Client: A tyrosine sits at the end of an exposed strand on my target, a thioesterase-like protein. How does my minibinder approach it?

The target: MSGLVKFRQRVRPEWIDYNGHLSEAYYVLVFGFATDAVMDQLGLDETYRTETGCSLYTVEAHVRYLREVPPDSELVVTTRIVGGGPKKLRLCHEMVVEGVLVSTEEILALHVDSARGRSAPFPEKVAARIAELTEEPPEYAGRAIG

The starting binder: GLRPDVTVEVIELEEDEDGRTRRVRFRFEGLGLTMELEVEIRPPEPPEHRFRLLRGRRIDRNDLAYLFLQARRVVSSLFLRRFRLR

Predicted complex (target, then binder):
């Protein structure tokens, strides 16, 4: 167990496309909610953003759509921190329905100081938390997004 | 469709020898950013999307979902019979 909490979301009816399955956009939206949950757990929450003017911004992503998802499914997203650096965070999200992997998302995010419009190092406490939680990337990770 | 302040352009299209679409690359401008989205369909491999921020400071989750919806609509209107979206 990586120590990051799982994110759970039930598929909403309005997320179903004309073929009767979850639309690609809503896989990505749910992954975004999962990223928010990770940011909160790392201390990069709304209070942090308000007090420091810094936040974590996604700059690249690679999404795989492994299986169709029917209406009213419960989506369970697990997240691993798989790399990064002083100013960067790389996450892998895995979305599961009834024990079956249905989608993955790998993201590269930058820690940005909005007032300066530039990347900035994570605070020491956040960097320590990231280092503690960082895992080996899965085999499919690290391709094609830089 | 598109919000008035968002544009989308197909900047690359790759087809197999039967004329089926294998890859499309879109460029989006608007929402304070420039982004490229690549849609890749190589059966039996799972479909994939890749995106990269080219200009701008951030991609909001709602903006990202909105842009994916726009890309899906463009693909559906131009290439639907060639590689059925899921």

Consultant: The structures and binding effects here are a model's informed guesses, with none of them measured. That tyrosine is target Tyr65. Binder residues 47 to 53, mostly its fourth strand, form backbone hydrogen bonds with target Tyr65, Val63, Ala61 and Val59. The binder's helix lies across the target helix carrying Ala25 and Val28.

Client: In the first round, would R57A/L69V be a step backward?

Consultant: Yes, predicted binding worsens. Binder loop residue Arg57 originally touches target Gly117, and helix residue Leu69 covers target Ala25 and Tyr26. Shorter side chains may lose that reach, but the variant cannot be placed reliably.

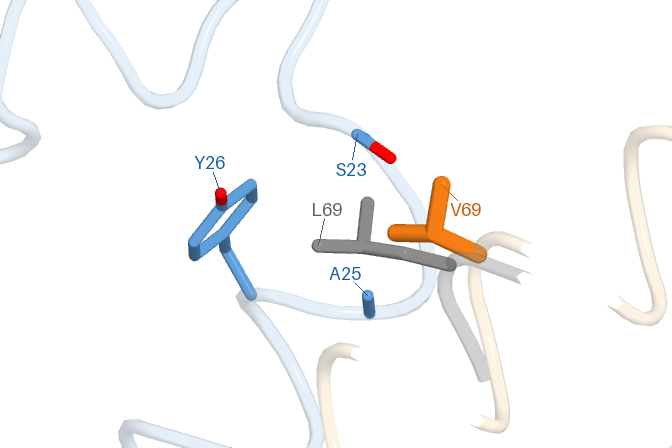
L69V near target Ala25 and Tyr26, with the old side chain gray, the new one orange and target residues blue. Here and below, any dashes link polar atoms that lie close in one sampled model; the description keeps to bonds found in a majority of the models.

Client: Does E48F/L85M compromise binding?

Consultant: Yes, it is expected to. The binder's Glu48 hydrogen-bonds to target His62 and leans on Arg64, while its Leu85 has no lasting contact. Phenylalanine cannot make that bond, a possible cause, though the new arrangement is uncertain.

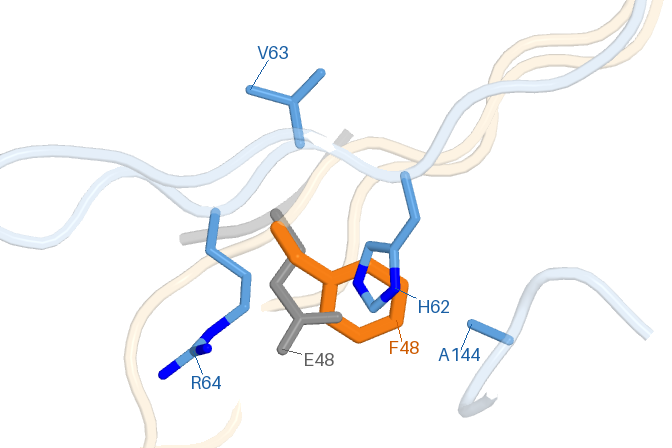
E48F beside target His62 and Arg64.

Client: Is complex formation favoured or disfavoured by E48W/L64N/A65S?

Consultant: Strongly disfavoured in the prediction, with no dependable pose. Besides losing Glu48, the binder turns polar at helix positions 64 and 65, which rest on target Val28 and Leu29. That probably suits the greasy patch poorly.

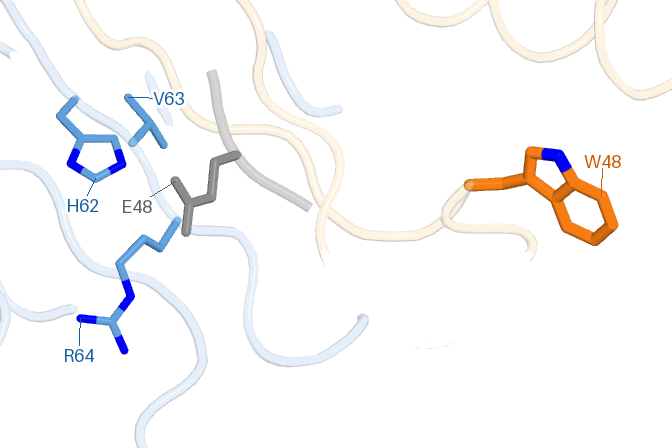
E48W laid onto the earlier pose, near target His62 and Arg64.

Client: Would P46V/R50K set the binder back?

Consultant: Yes, modelled binding worsens greatly. Binder Pro46 sits against target Leu66, and binder Arg50 against target His62. Proline's stiffness or arginine's flat tip may matter, but no trustworthy structure emerges to tell.

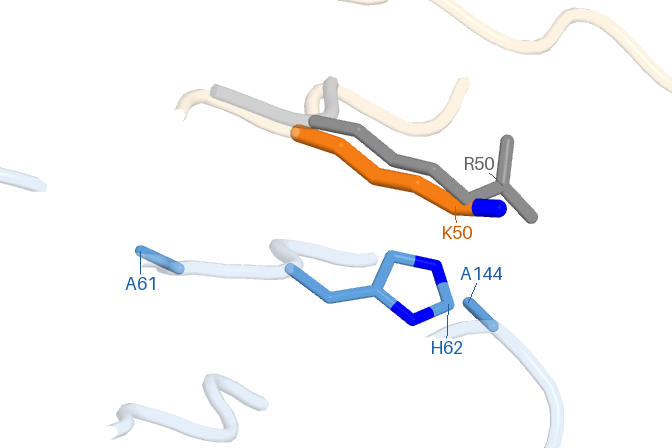
R50K beside target Ala61 and His62.

Client: Does R58Q/R72V weaken binding?

Consultant: Yes, as computed. Binder Arg58 lies against target Tyr57, and binder Arg72 forms salt bridges with target Asp17 and Glu24. Both charges go, but with the variant's placement unsettled, neither loss can be blamed.

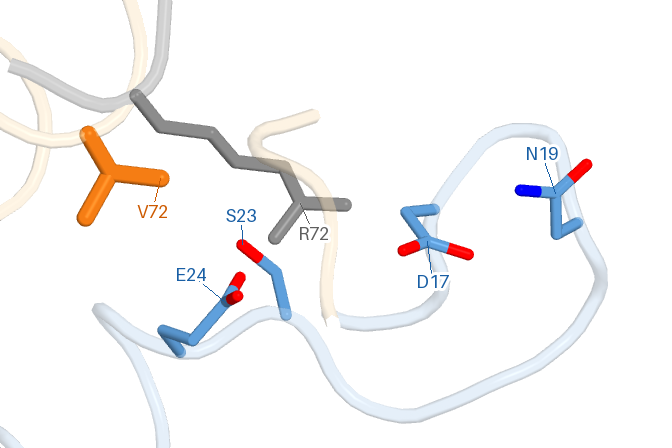
R72V near target Asp17 and Glu24.

Client: Is the complex favoured by E48D/R50F?

Consultant: No, it is predicted to be heavily disfavoured. Both original binder strand residues touch target His62. Aspartate is shorter and phenylalanine nonpolar, so they may hold that histidine poorly, although their contacts are unresolved.

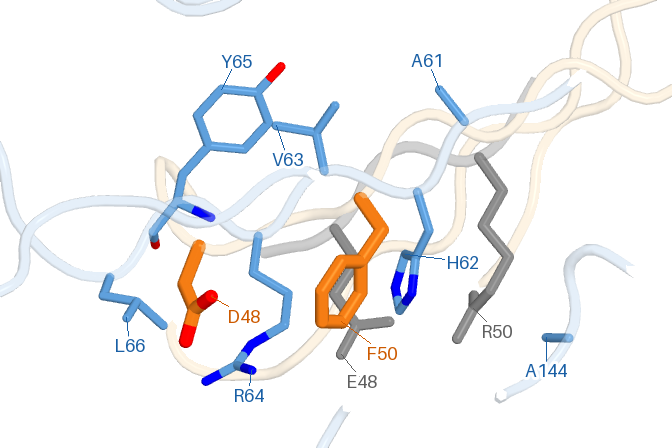
E48D/R50F laid onto the earlier pose, near target His62 and Arg64.

Client: Would R50A/R72Y be a step backward?

Consultant: Yes, expected binding drops. Alanine removes most of the side chain facing target His62, and tyrosine cannot form salt bridges to target Asp17 and Glu24. No firm pose separates these effects. The start remains the best design so far.

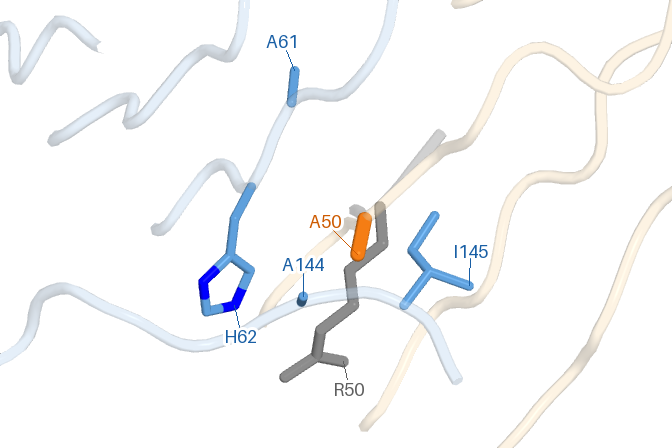
R50A near target His62 and Ile145.

Client: Does P47L/R72Q compromise binding?

Consultant: No, it's a large predicted improvement, and both replacements are carried forward. Binder Leu47 keeps the backbone bond to target Tyr65 and adds packing against that ring and Glu24, plausibly the gain. Binder Gln72 only grazes target Glu24 and Ala25, so the old salt bridges are dispensable here. Binder Arg61 also gains a hydrogen bond to the target's Leu56 backbone.

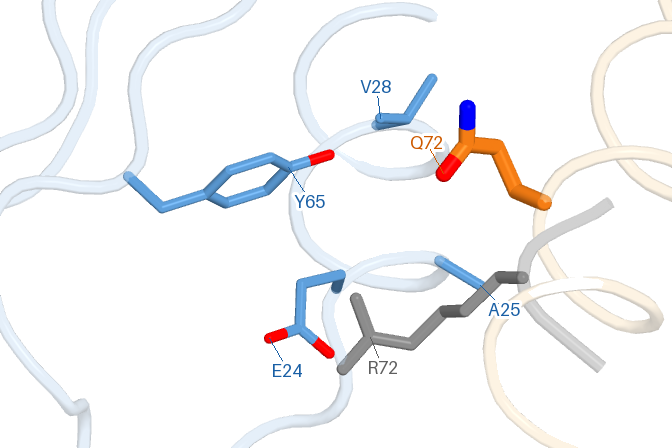
R72Q near target Glu24 and Ala25, with the old binder laid onto the new pose.

Client: Is association favoured or disfavoured by E48R/R50K?

Consultant: Disfavoured, in the model. In the best design so far, binder Glu48 forms a salt bridge with target Arg143. Arginine still bonds to target His62, but loses that bridge and puts positive charge beside target Arg64, a likely cost. Binder Lys50 trades a hydrogen bond with target His62 for one to the Ala144 backbone.

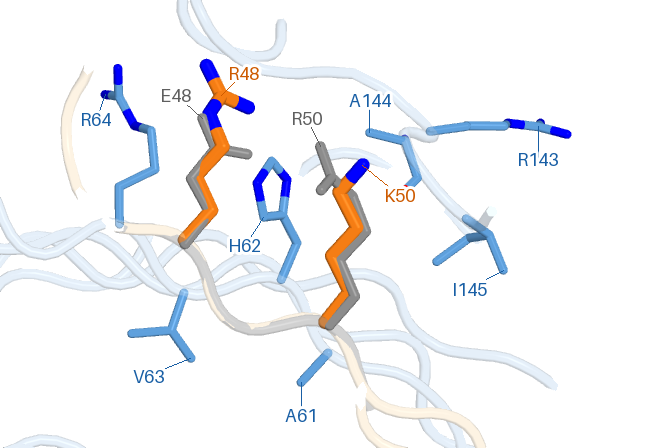
E48R/R50K among target His62, Arg64 and Arg143.

Client: Would E48P/F51Q lose ground?

Consultant: Yes, predicted binding falls steeply, leaving no credible pose. Proline cannot reproduce binder Glu48's bond to target His62 and may distort the strand. Glutamine removes the ring that binder Phe51 sets against target Ala61.

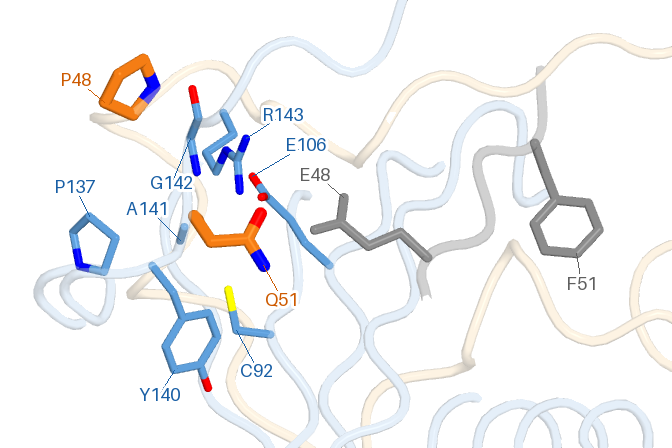
E48P/F51Q laid onto the earlier pose, with target Tyr140 and Arg143.

Client: Does L53M/R58D/R82L compromise binding?

Consultant: No, it's a computed improvement, and all three are kept. The binder shifts: its Asp58 meets target Tyr57, with which Arg58 had lost steady contact, and its Arg57 does too. Binder Met53 preserves the backbone bond to target Val59, while position 82 stays off the interface. The reseated loop may help, but no replacement is isolated.

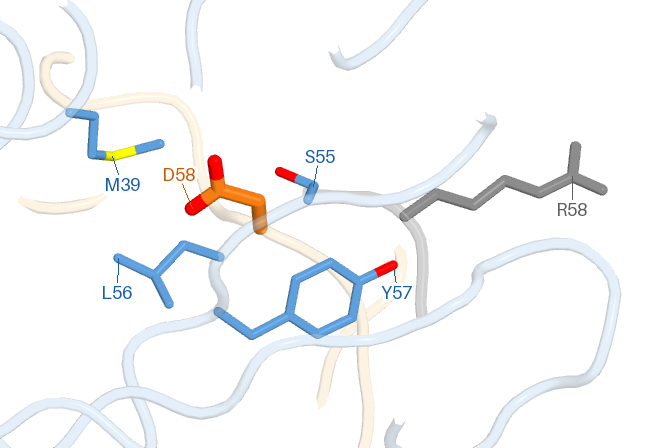
R58D near target Leu56 and Tyr57, with the old binder laid onto the new pose.

Client: Does F51R/R52M favour or disfavour the complex?

Consultant: It sharply disfavours it, by prediction. Binder Phe51 nestles against target Thr58 and Ala61, and binder Arg52 against target Glu60. Burying a charge in place of the ring could be costly, though the variant's position is unclear.

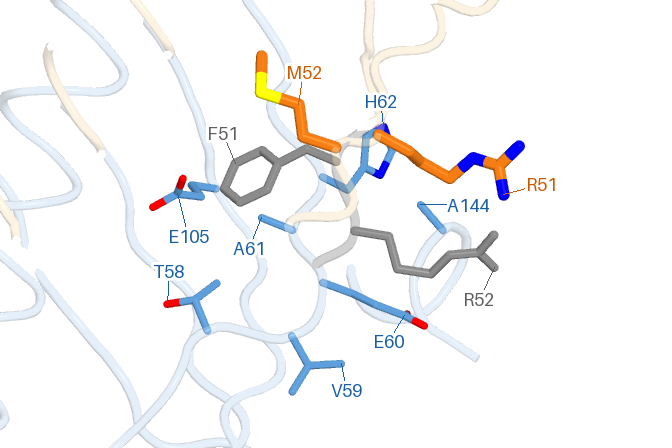
F51R/R52M laid onto the earlier pose, near target Thr58, Glu60 and Ala61.

Client: Would H49N/F68I be a step backward?

Consultant: No, predicted binding more or less stands still, and the pair is not kept. Like histidine, binder Asn49 hydrogen-bonds to target Tyr65 and the Val63 backbone. Binder Ile68 stays on target Ala25, exchanging Val28 for Glu24. Both positions seem fairly tolerant.

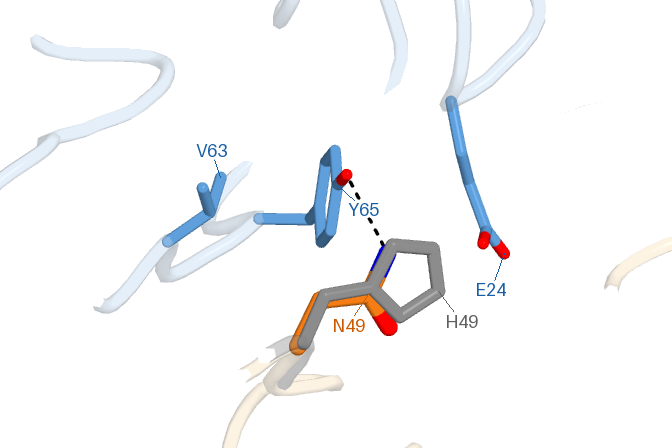
H49N beside target Glu24, Val63 and Tyr65.

Client: Does E48Q/R61M/A65P harm binding?

Consultant: Yes, severely, as modelled. Binder Gln48 retains glutamate's contacts, but Met61 gives up the salt bridge to target Asp36 and the hydrogen bond to the Gly32 backbone. Pro65 may also bend the binder's helix. The pose moves, taking binder Leu64 off target Val28.

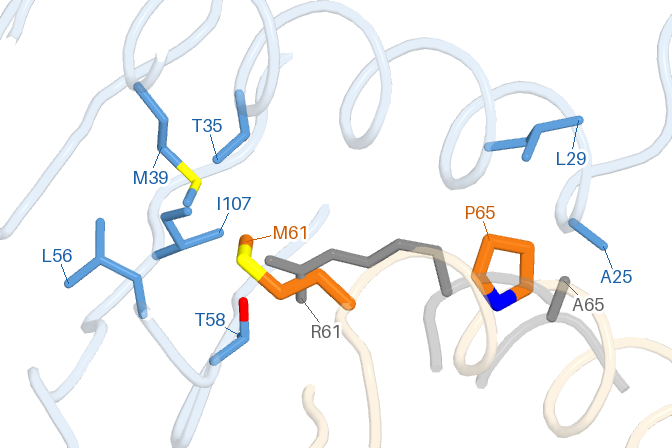
R61M/A65P near target Leu29 and Thr58, with the old binder laid onto the new pose.

Client: Is complex formation favoured by L47F/R57K?

Consultant: No, it is computed to be strongly disfavoured. Yet binder Phe47 still meets target Glu24 and Tyr65, and binder Lys57 still meets target Tyr57. Binder His49 moves its packing from target Glu24 to Val63, but the contacts don't explain so large a drop.

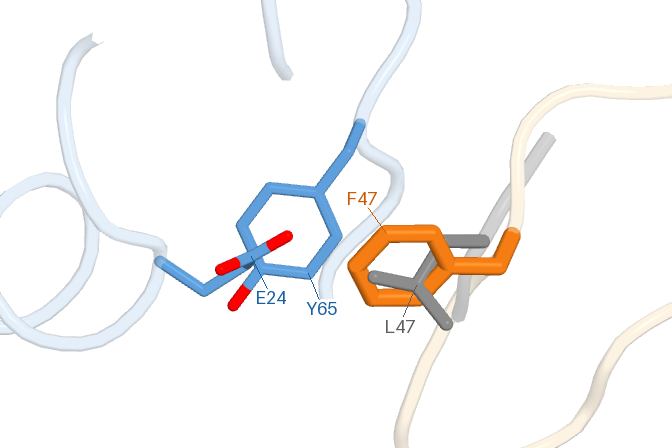
L47F beside target Glu24 and Tyr65.

Client: Would H49Y/R57V be a setback?

Consultant: No, expected binding is about level, so neither is adopted. Binder Tyr49 loses the hydrogen bond to target Tyr65 but keeps the packing and backbone pairing. Binder Val57 only brushes target Tyr57. A new bond from binder Asp58 to target Ser55 may compensate.

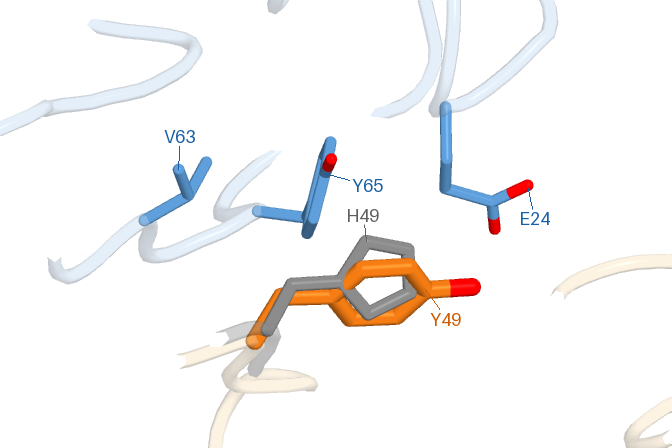
H49Y beside target Glu24, Val63 and Tyr65.

Client: Does F68L/R86Q compromise binding relative to the best design so far?

Consultant: No, the prediction improves, and both are retained. Binder Leu68 covers target Ala25 and Val28 as phenylalanine did, and binder Phe51 now reaches that valine too, perhaps because leucine leaves room. The binder's terminal residue 86 has no stable contact either way, though losing its charge could contribute.

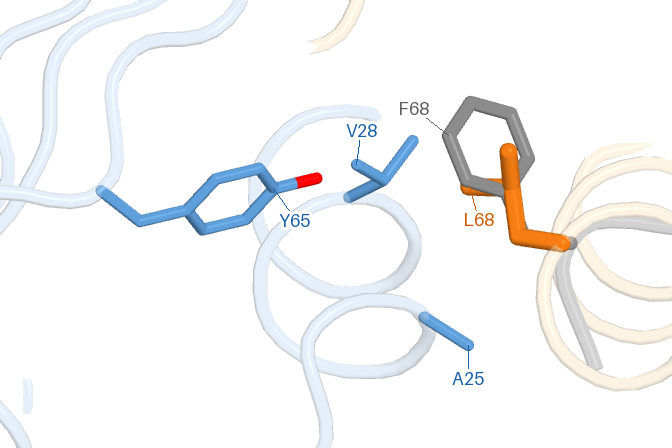
F68L beside target Ala25 and Val28.

Client: Is the complex favoured or disfavoured by L47E/R50T/R55I?

Consultant: Greatly disfavoured, in the model. Binder Glu47 lets go of target Tyr65 and Glu24, possibly repelled by the latter, and binder Thr50 loses the bond to target His62. In the shifted pose, binder Ile55 pairs with target Val59, suggesting the strand has slipped.

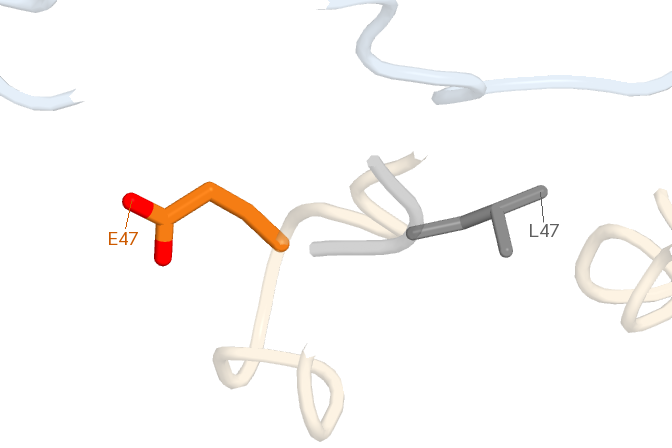
L47E, with the old binder laid onto the new pose and no target residue close enough to draw.

Client: Would P46A/D58T be a step backward?

Consultant: Yes, a long one in predicted binding. Binder Ala46 loses proline's contact with target Leu66. Binder Thr58 still touches target Tyr57 but lacks aspartate's hydrogen bond to the backbone of target Thr58. The binder shifts, perhaps loosened at both ends of its strand.

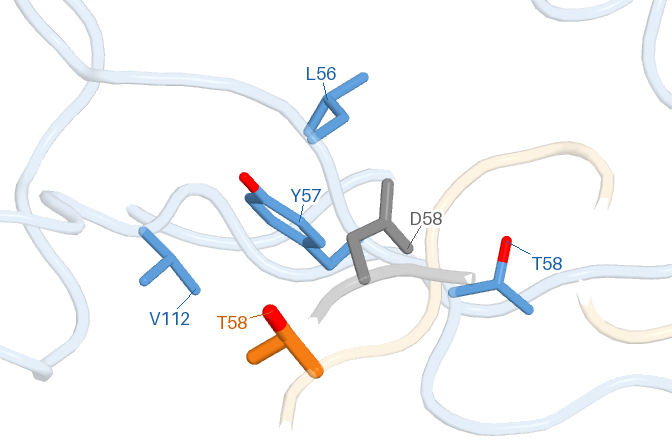
D58T near target Tyr57 and Thr58.

Client: Which design is best overall?

Consultant: The one carrying P47L/L53M/R58D/F68L/R72Q/R82L/R86Q. It is predicted to bind far better than the start, with a confidently modelled interface.

Its sequence: GLRPDVTVEVIELEEDEDGRTRRVRFRFEGLGLTMELEVEIRPPEPLEHRFRMLRGRDIDRNDLAYLLLQAQRVVSSLFLRLFRLQ

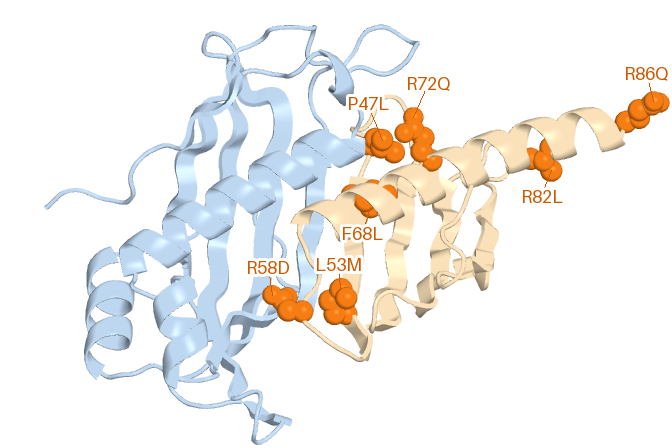
The final complex, with the target pale blue, the binder pale orange and side chains that differ from the start as orange spheres.

Client: So what does this target want from a binder?

Consultant: The predictions favour a strand paired along target Val59 to Tyr65. At one end, they prefer binder Pro46 against target Leu66 and binder Leu47 against target Tyr65. Along the strand, binder Glu48 and Arg50 hydrogen-bond to target His62, while binder Phe51 supplies a hydrophobic ring for target Val28 and Ala61. Binder position 49 appears to accept histidine, asparagine or tyrosine.

Beyond the strand, they favour binder Asp58 by target Tyr57, and binder Arg61 bridging to target Asp36. Binder helix positions 64, 65, 68 and 69 do best as a nonpolar face over target Ala25, Tyr26 and Val28.

Because the replacements come in groups, single-position rules are inferences. Still, the predictions argue against giving the binder glutamate or phenylalanine at 47, positive charge at 48, polar residues at 51 or on that helix face, new prolines in the strand or helix, or substitutes for Pro46 and Arg50.